Nanobody variants against RidA, worked through one at a time

The target was the enamine deaminase RidA from an unclassified Arthrobacter, and the binder was a nanobody.

Target sequence: MKRKLEAATVGPFSAGIISDGICYLSAQGGLDPMTGDVVPGGIRAETRQAMENIAAILASGGMTLDDVLTVTCYLTDISEWPAMNEEYASHFGADQILPARTAVAVAALPLNLRIEIAATARAPR
Starting nanobody, the first working design: QVQLQESGGGLVQPGGSLRLSCAASGSSISDYLMGWYRQPPGKQREWVATIQPNGATLYADSVKGRFAISRDNAKNTVYLQMNDLKPEDTAVYYCNAIRGRDSSWGQGTQVTVSS

Folding the sequences together gives this model.
């Protein structure tokens, strides 16, 4: 049965959809949830905020980053991949099984974001 | 390992207010995603509010506008200010701390809203 996470959005989409034991998350960028603005500080700050936004949305459904199965990172500048990767890695523990991941460059992202991160996660029954 | 202890629960009339506290020990909460959950009588635990390390907050629709989560990293404490309380807010309230795969829970504090 299809159900949505309670976390609200401001656009025509859900923050997350759960069906058949999988949570499908909308992509998250480095937007401050209080203001809607892109956080200052470049790719590292935007990656940190995107990962924190994902974690907060997962928590609304009783999940953590340990439940994440797949990740797709969309970058507007592939040369920023090493800095993004360092910040991304800091959100996972040393013994944690890491999600399957794709990272690609795209022509542009909304709001002139440097990065958006899409994810799927295992969900509680 | 962070350890959490909730306090501030009690009996309150509809329309009243309470402030819950969650004192953390064992580790600083400054890098933790902190949250409040509640378990109403006979129901499963449900999410109430989350506050990110940077102070950004997210609320369940049922409490938005009435509840406010905040953190004081210097005191290693998270708060839930509950205003305009309703009978459906009756539950055991739990504090939760998440960092990566680590998830720690408090023991809970009872909130009862009754006329």
């Amino acid at each position: 049965m299809k159900r949505k996470l309670e976390a609200a959005t401001v656009g025509p989409f859900s923050a997350g959809i759960i069906s058949d034991g999988i949570c499908y998350l909308s992509a998250q960028g480095g937007l401050d949830p209080m203001t809607g603005d892109v956080v200052p500080g470049g790719i590292r700050a935007e990656t940190r905020q995107a990962m924190e936004n994902i974690a907060a949305i997962l928590a609304s459904g009783g999940m953590t980053l340990d439940d994440v199965l797949t990740v797709t990172c969309y970058l507007t500048d592939i040369s920023e991949w090493p800095a993004m990767n360092e910040e991304y890695a800091s959100h996972f523990g040393a013994d944690q099984i890491l999600p399957a991941r794709t990272a690609v460059a795209v022509a542009a992202l909304p709001l002139n974001l440097r990065i958006e991160i899409a994810a799927t996660a295992r969900a509680p029954r | 390992q962070v350890q959490l202890q909730e306090s501030g629960g009690g009996l309150v009339q509809p329309g009243g207010s309470l402030r819950l506290s969650c004192a953390a020990s064992g580790s600083s909460i400054s890098d933790y995603l902190m949250g409040w959950y509640r378990q109403p009588p006979g129901k499963q635990r449900e999410w109430v509010a989350t506050i990110q390390p940077n102070g950004a907050t997210l609320y369940a629709d049922s409490v938005k506008g009435r509840f406010a989560i905040s953190r004081d990293n210097a005191k290693n404490t998270v708060y839930l200010q509950m205003n305009d309380l309703k009978p459906e807010d009756t539950a055991v309230y739990y504090c939760n701390a998440i960092r990566g795969r680590d998830s720690s829970w408090g023991q809970g504090t009872q909130v009862t809203v009754s006329s």

Every structure and every outcome below was computed, and none of it was measured in an assay. Residues are numbered sequentially along each chain as shown.

The first variant carried two edits in the nanobody's CDR2, A56->S and L58->I. In the working design, A56 packed against P33 and M34 of the target, and L58 lay against the target's A7 and A56. The modelled interface deteriorated badly, and neither edit was kept. The model no longer placed either new residue with confidence, so their contacts could not be read. Serine brings a polar hydroxyl to a small nonpolar contact, which may suit P33 and M34 less well, but the variant did not separate that edit from the isoleucine.

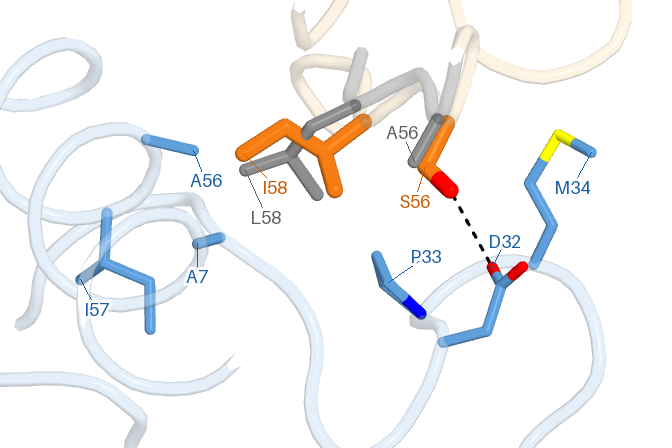
Close-up of A56->S and L58->I, with the old side chains gray, the new ones orange and the target's residues, including A7, P33, M34 and A56, blue. In every panel, a dashed line is a polar contact in that particular model; some don't hold up in repeat predictions, and the text doesn't count them.

The next variant paired L33->Y in CDR1 with T50->L in CDR2. Binder L33 packed on the target's A55 and A56, and binder T50 also touched A56. Together the edits were expected to hurt binding severely, and the working design stayed as it was. Neither new side chain had a dependable position in the model. Both are larger than the residues they replaced, so crowding against the target's small alanines is a plausible cause, though not one the model could show.

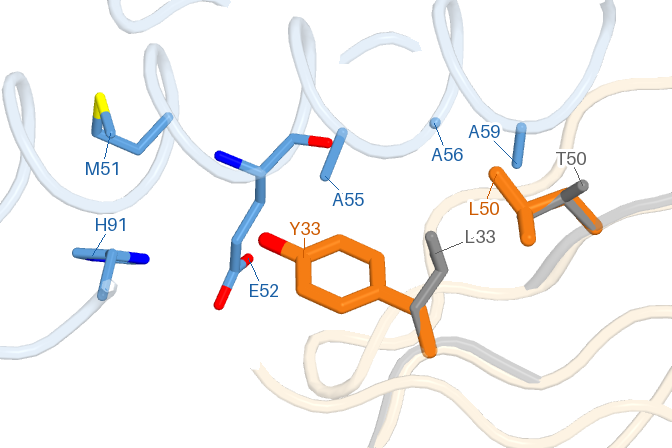
Close-up of L33->Y and T50->L, laid onto the earlier design's pose, with target residues E52, A55, A56 and A59.

The third variant joined P53->G in CDR2 to G100->V in CDR3. P53 packed on the target's E52, while G100 made only slight contact with T64, L65 and H91. Computed binding went down by a large margin, and both edits were dropped. The new residues could not be placed reliably. One edit removed a side chain that had been touching the target and the other added bulk where there had been none; either might have done the damage.

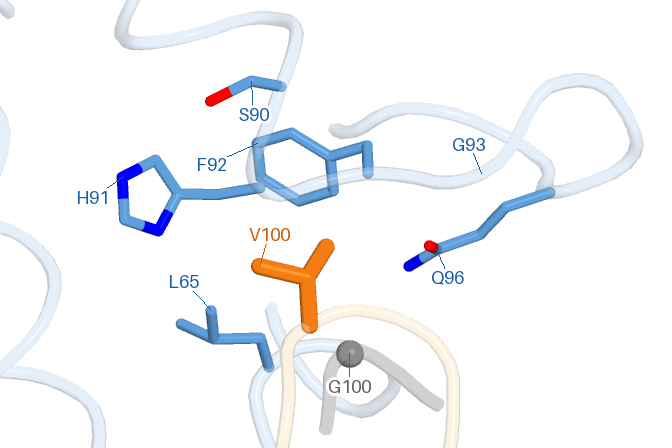
Close-up of G100->V, with target residues L65, H91, F92 and Q96.

Another variant combined L58->R in CDR2 with G100->D in CDR3. L58 still packed on A7 and A56 of the target, and G100 still sat lightly by T64, L65 and H91. This pair was predicted to be very harmful, so the working design did not change. Again the model gave no trustworthy placement for either residue. Arginine puts a positive charge where leucine had met two alanines, a likely mismatch, but the aspartate arrived at the same time and its share is unknown.

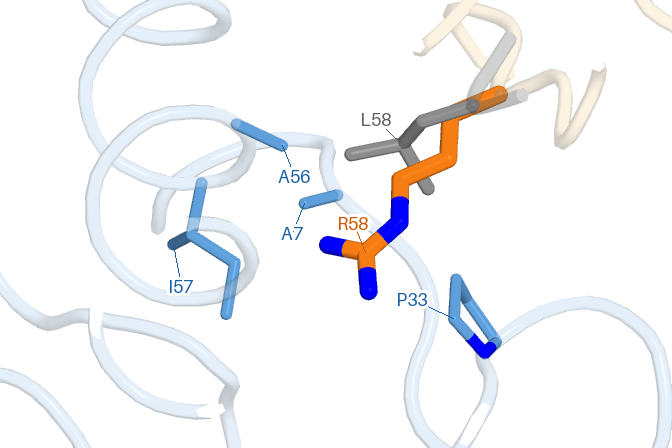
Close-up of L58->R, with target residues A7, P33, A56 and I57.

A single edit followed in CDR2, Q52->Y. Binder Q52 hydrogen-bonded to the target's Q49 and N53 and packed on E52 and A56. With tyrosine there, the modelled interaction got much stronger, and the edit was carried forward. Y52 packed on P33, E52 and A56 and kept a hydrogen bond to N53. Nearby, binder N54 exchanged its hydrogen bond to Q49 for one to D32, while T50 lost its packing on A56 and L58 its packing on A7. The probable gain was the aromatic ring, which offers more nonpolar surface than glutamine's amide.

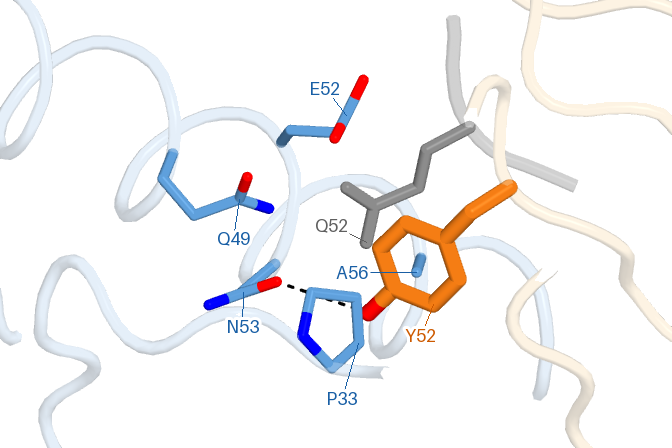
Close-up of Q52->Y, with target residues P33, Q49, E52, N53 and A56.

On this new working design, D31->Q in CDR1 was tried with P53->R in CDR2. D31 had no steady contact with the target, and P53 packed on E52. The modelled interface deteriorated sharply, and neither edit was retained. R53 formed a salt bridge with E52 and packed on it, but also sat near the like-charged R48. Q31 only grazed R48, and Y52 lost its hydrogen bond to N53. These contacts mix gains with losses and do not account for so large a drop.

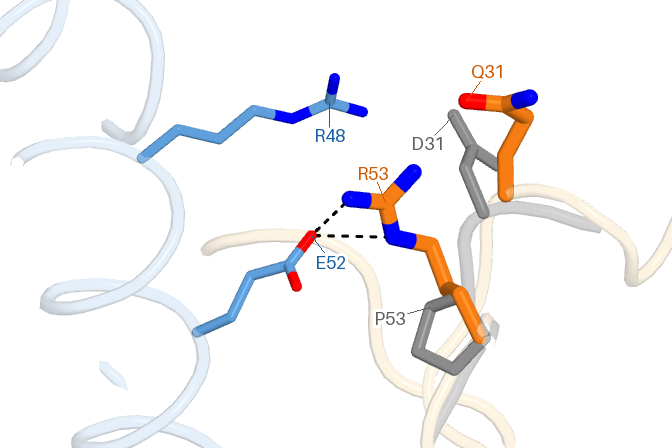
Close-up of D31->Q and P53->R, with target residues R48 and E52.

The next variant set Y52->M in CDR2 beside S103->A in CDR3. Y52 packed on P33, E52 and A56 and hydrogen-bonded to N53; S103 lightly touched T64. The pair was expected to hurt binding greatly, and the working design kept its tyrosine and serine. M52 held the same packing but lost the hydrogen bond to N53, while A103 touched T64 just as lightly as serine had. The missing hydrogen bond is one possible reason, though a small visible change for so large a loss.

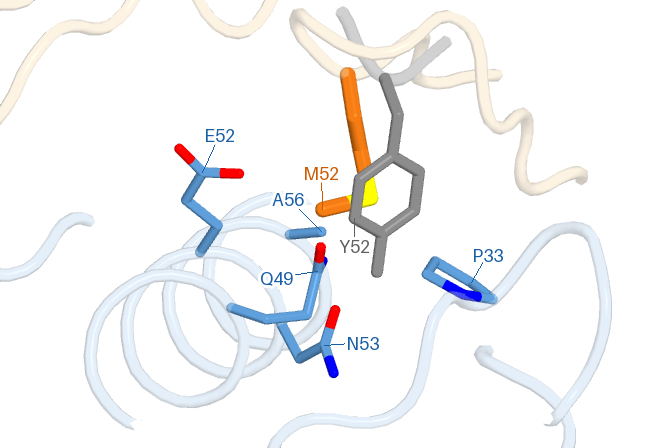
Close-up of Y52->M, with target residues P33, Q49, E52, N53 and A56.

Two more CDR2 edits came together in P53->L and A56->R. P53 packed on the target's E52, and binder A56 rested on P33 and M34. Computed binding went down steeply, and both edits were set aside. Neither side chain settled into a confident position. At position 56, a long, charged arginine probably fits poorly where a small alanine had met proline and methionine; what leucine did at 53 could not be told apart from it.

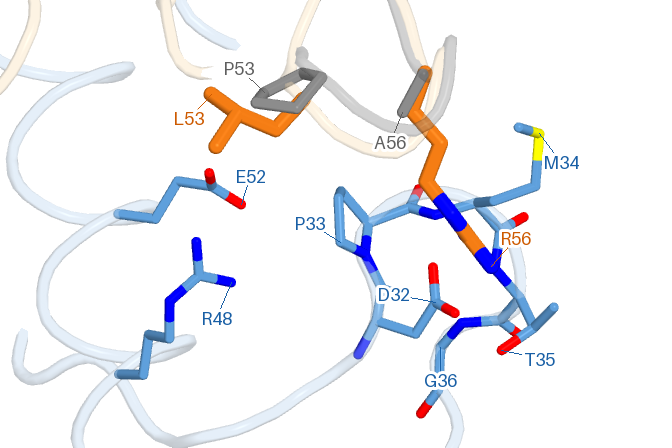
Close-up of P53->L and A56->R, laid onto the earlier design's pose, with target residues P33, M34, R48 and E52.

P53->R was then tried again, this time with R101->V in CDR3. P53 still packed on E52, and R101 packed on the target's Q96. The modelled interface improved clearly, and both edits entered the working design. R53 made a salt bridge with E52, packed on it and added a hydrogen bond from its own backbone, despite the nearby positive charge of R48. V101 packed on L65, D66, F92 and Q96 and paired backbone to backbone with H91. Binder W47 gained packing on A59, while Y52 lost its hydrogen bond to N53. Valine's nonpolar side chain probably suits L65 and F92, though the two edits were not separated.

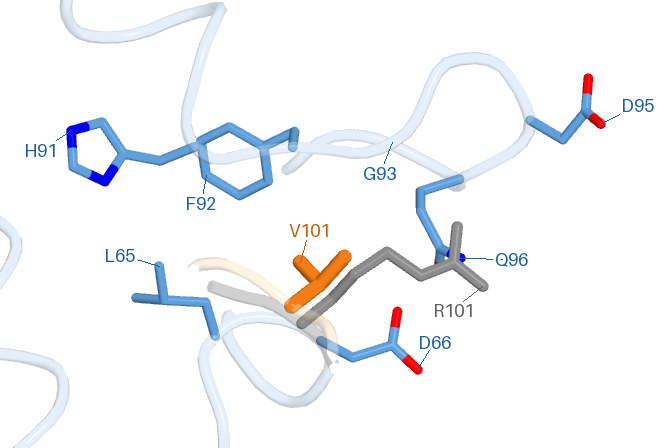
Close-up of R101->V, with target residues L65, D66, H91, F92 and Q96.

Next, D31->Q in CDR1 was combined with Y52->M in CDR2. D31 now lightly touched R48, and Y52 packed on P33, E52, N53 and A56. The change was predicted to be essentially harmless, with no clear gain, so the working design was left alone. Q31 had no steady contact, and M52 kept its packing on P33, E52 and A56. Binder I98 gained contact with T64, but W47 lost A59, binder A56 lost M34, and R53 lost its backbone hydrogen bond to E52. Methionine is also largely nonpolar, which may be why much of the packing survived.

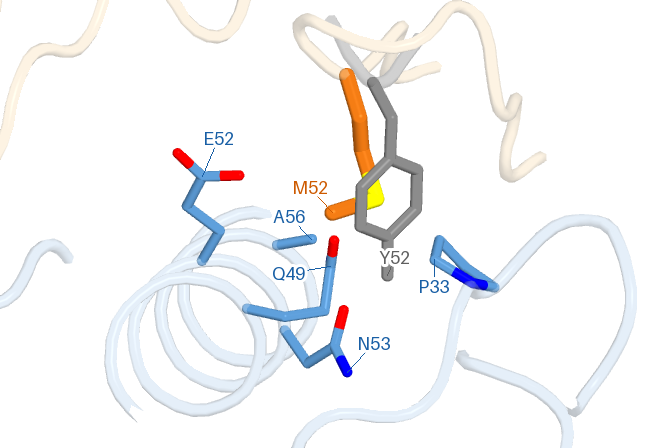
Close-up of Y52->M, with target residues P33, Q49, E52, N53 and A56.

The following variant brought together Y32->H in CDR1 and S103->A in CDR3. Y32 had no steady contact with the target, and S103 only brushed T64. The pair was expected to help, by a clear margin, and both edits were carried forward. H32 still had no steady contact, and A103 brushed T64 as before. The one contact gained was elsewhere, where R53 now packed on R48. That is too little to explain the improvement, and the credit cannot be divided between the two edits.

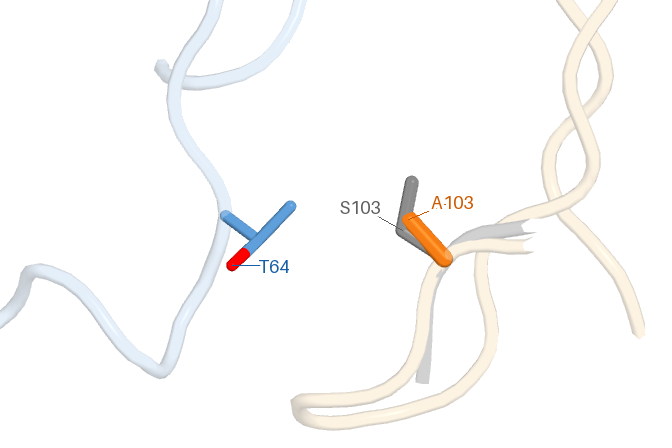
Close-up of S103->A, with target residue T64.

Two positions changed earlier were then changed again, with R53->S in CDR2 and V101->R in CDR3. R53 packed on R48 and E52, and held E52 by a salt bridge and a backbone hydrogen bond. V101 packed on L65, D66, F92 and Q96 and paired through its backbone with H91. The modelled interaction got far weaker, and the working design kept R53 and V101. S53 still hydrogen-bonded to E52 but had no charge for a salt bridge. R101 kept the H91 pairing, gained a salt bridge with D66 and packed on F92, G93 and Q96, but no longer on L65. The lost attraction to E52 may have contributed; the pair does not show how much.

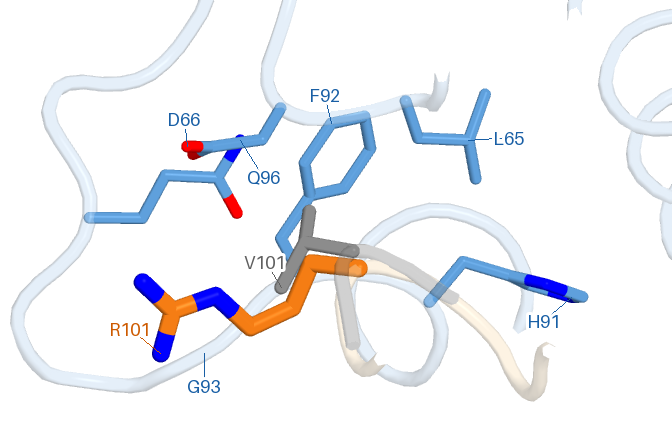
Close-up of V101->R, with target residues L65, D66, H91, F92 and Q96.

Position 101 was next edited alone, as V101->M. The valine's contacts were those just described, nonpolar packing plus backbone pairing with H91. Computed binding stayed about level, so valine remained. M101 packed on the same four target residues but traded the H91 pairing for a backbone hydrogen bond to T64. I98 gained contact with T64, while W47 lost A59 and binder D61 lost its packing on E6. One nonpolar side chain seems to have stood in for another.

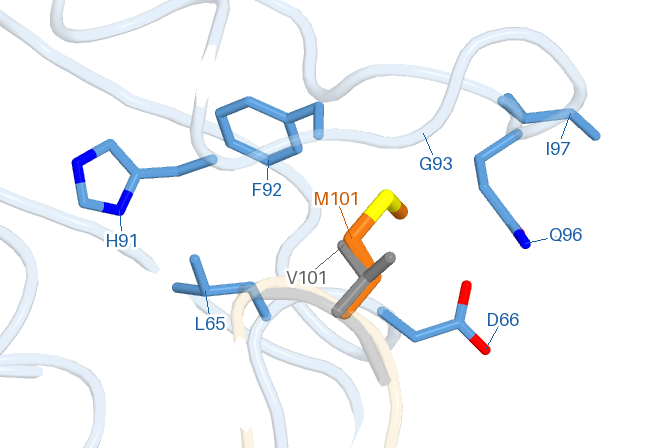
Close-up of V101->M, with target residues L65, D66, H91, F92 and Q96.

Two CDR3 edits followed, I98->V and G100->S. I98 lightly touched A59 and T64, and G100 did the same with L65 and H91. The pair was predicted to be very harmful, and neither edit was kept. V98 lost steady contact with the target, S100 packed on H91, and D61 again lost E6. Valine is shorter than isoleucine and may not have reached as far, but the added serine could equally be to blame.

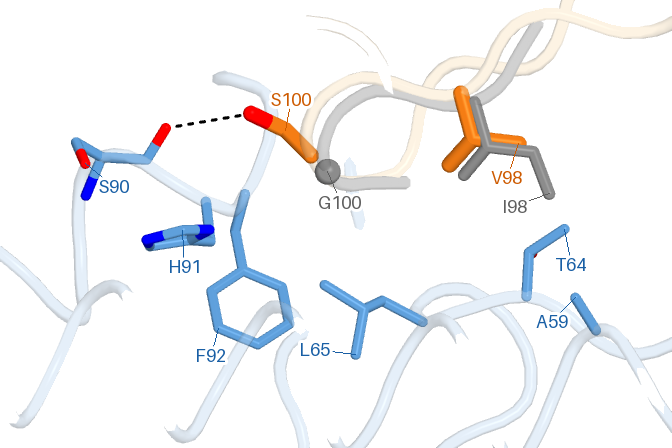
Close-up of I98->V and G100->S, with target residues A59, T64, L65 and H91.

The next variant had Y52->F in CDR2 and G100->M in CDR3. Y52 packed on P33, E52 and A56, and G100 sat close to L65 and H91 with only faint contact. The modelled interface deteriorated heavily, and the working design was unchanged. F52 kept all of the tyrosine's packing, and M100 packed on H91, while W47 lost A59 and D61 lost E6. Since the contacts at 52 held, added bulk at 100 is a reasonable suspect, though unproven.

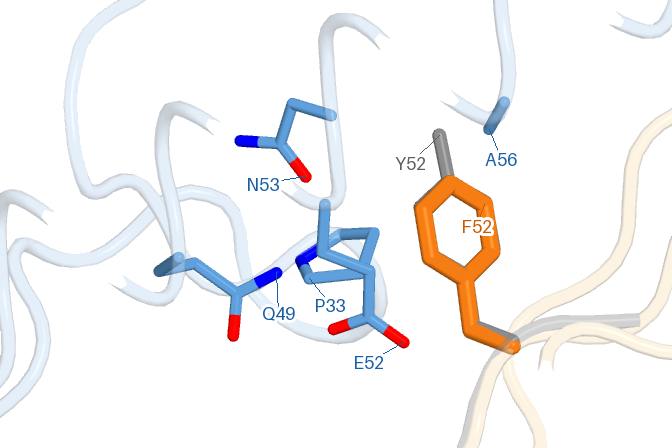
Close-up of Y52->F, with target residues P33, Q49, E52, N53 and A56.

Position 52 was edited once more, with Y52->W in CDR2 and A103->G in CDR3. Y52 had its packing on P33, E52 and A56, and A103 its light touch on T64. Together the edits were expected to hurt binding badly, and neither was adopted. W52 packed on P33 and A56 and hydrogen-bonded to N53, but lost E52. R53 lost its backbone hydrogen bond to E52, and G103 had no steady contact. Binder L58 did regain A7. Tryptophan's greater size may have disturbed the contacts around E52, with the glycine's part unresolved.

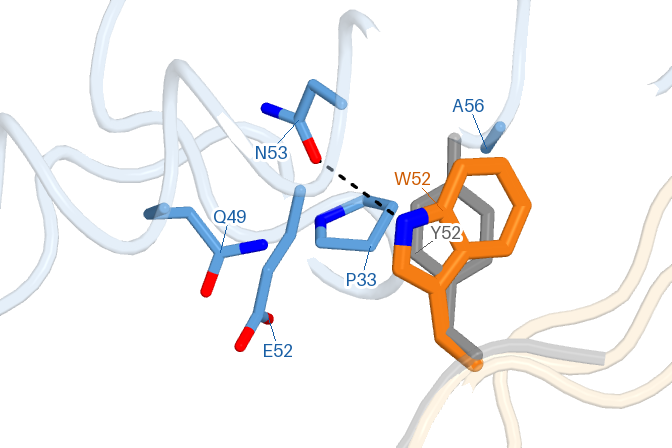
Close-up of Y52->W, with target residues P33, Q49, E52, N53 and A56.

The best design was therefore the one carrying Y32->H, Q52->Y, P53->R, R101->V and S103->A, with computed binding far stronger than the start.

Final nanobody: QVQLQESGGGLVQPGGSLRLSCAASGSSISDHLMGWYRQPPGKQREWVATIYRNGATLYADSVKGRFAISRDNAKNTVYLQMNDLKPEDTAVYYCNAIRGVDASWGQGTQVTVSS

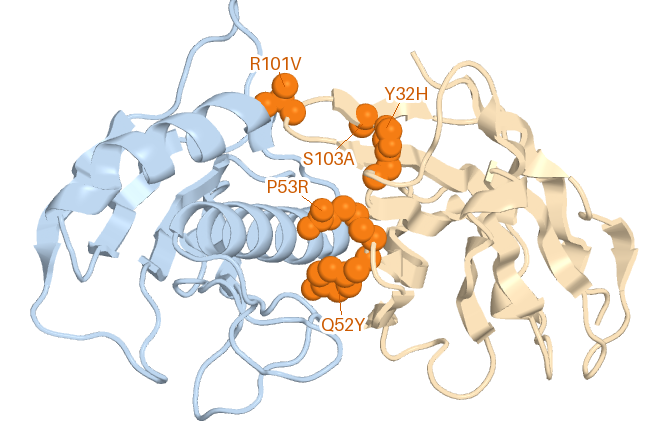
The whole final complex, with the target pale blue, the binder pale orange and the side chains that differ from the start shown as orange spheres.

For this target, the predictions favor an aromatic side chain with a hydroxyl at binder position 52, against P33, E52 and A56. Tyrosine there was the one gain isolated to a single edit. Phenylalanine and tryptophan appeared only in losing pairs, and methionine in one losing pair and one neutral one. At 53, arginine can reach E52 through a salt bridge, but it lost in one pair and won in another, so its value may depend on its surroundings. At 101, a nonpolar side chain looks suitable beside L65 and F92, since valine and methionine came out level.

The predictions also favor leaving the small A56 against P33 and M34, and L33 and L58 against the target's alanines; every change at these positions sat in a losing pair. G100 is best left as glycine, because valine, aspartate, serine and methionine all fared badly there, though never alone. D31, which formed a salt bridge with R48 in the final model, is worth keeping, although its replacement was once tolerated. Histidine at 32 and alanine at 103 were favored together, for reasons the contacts do not reveal.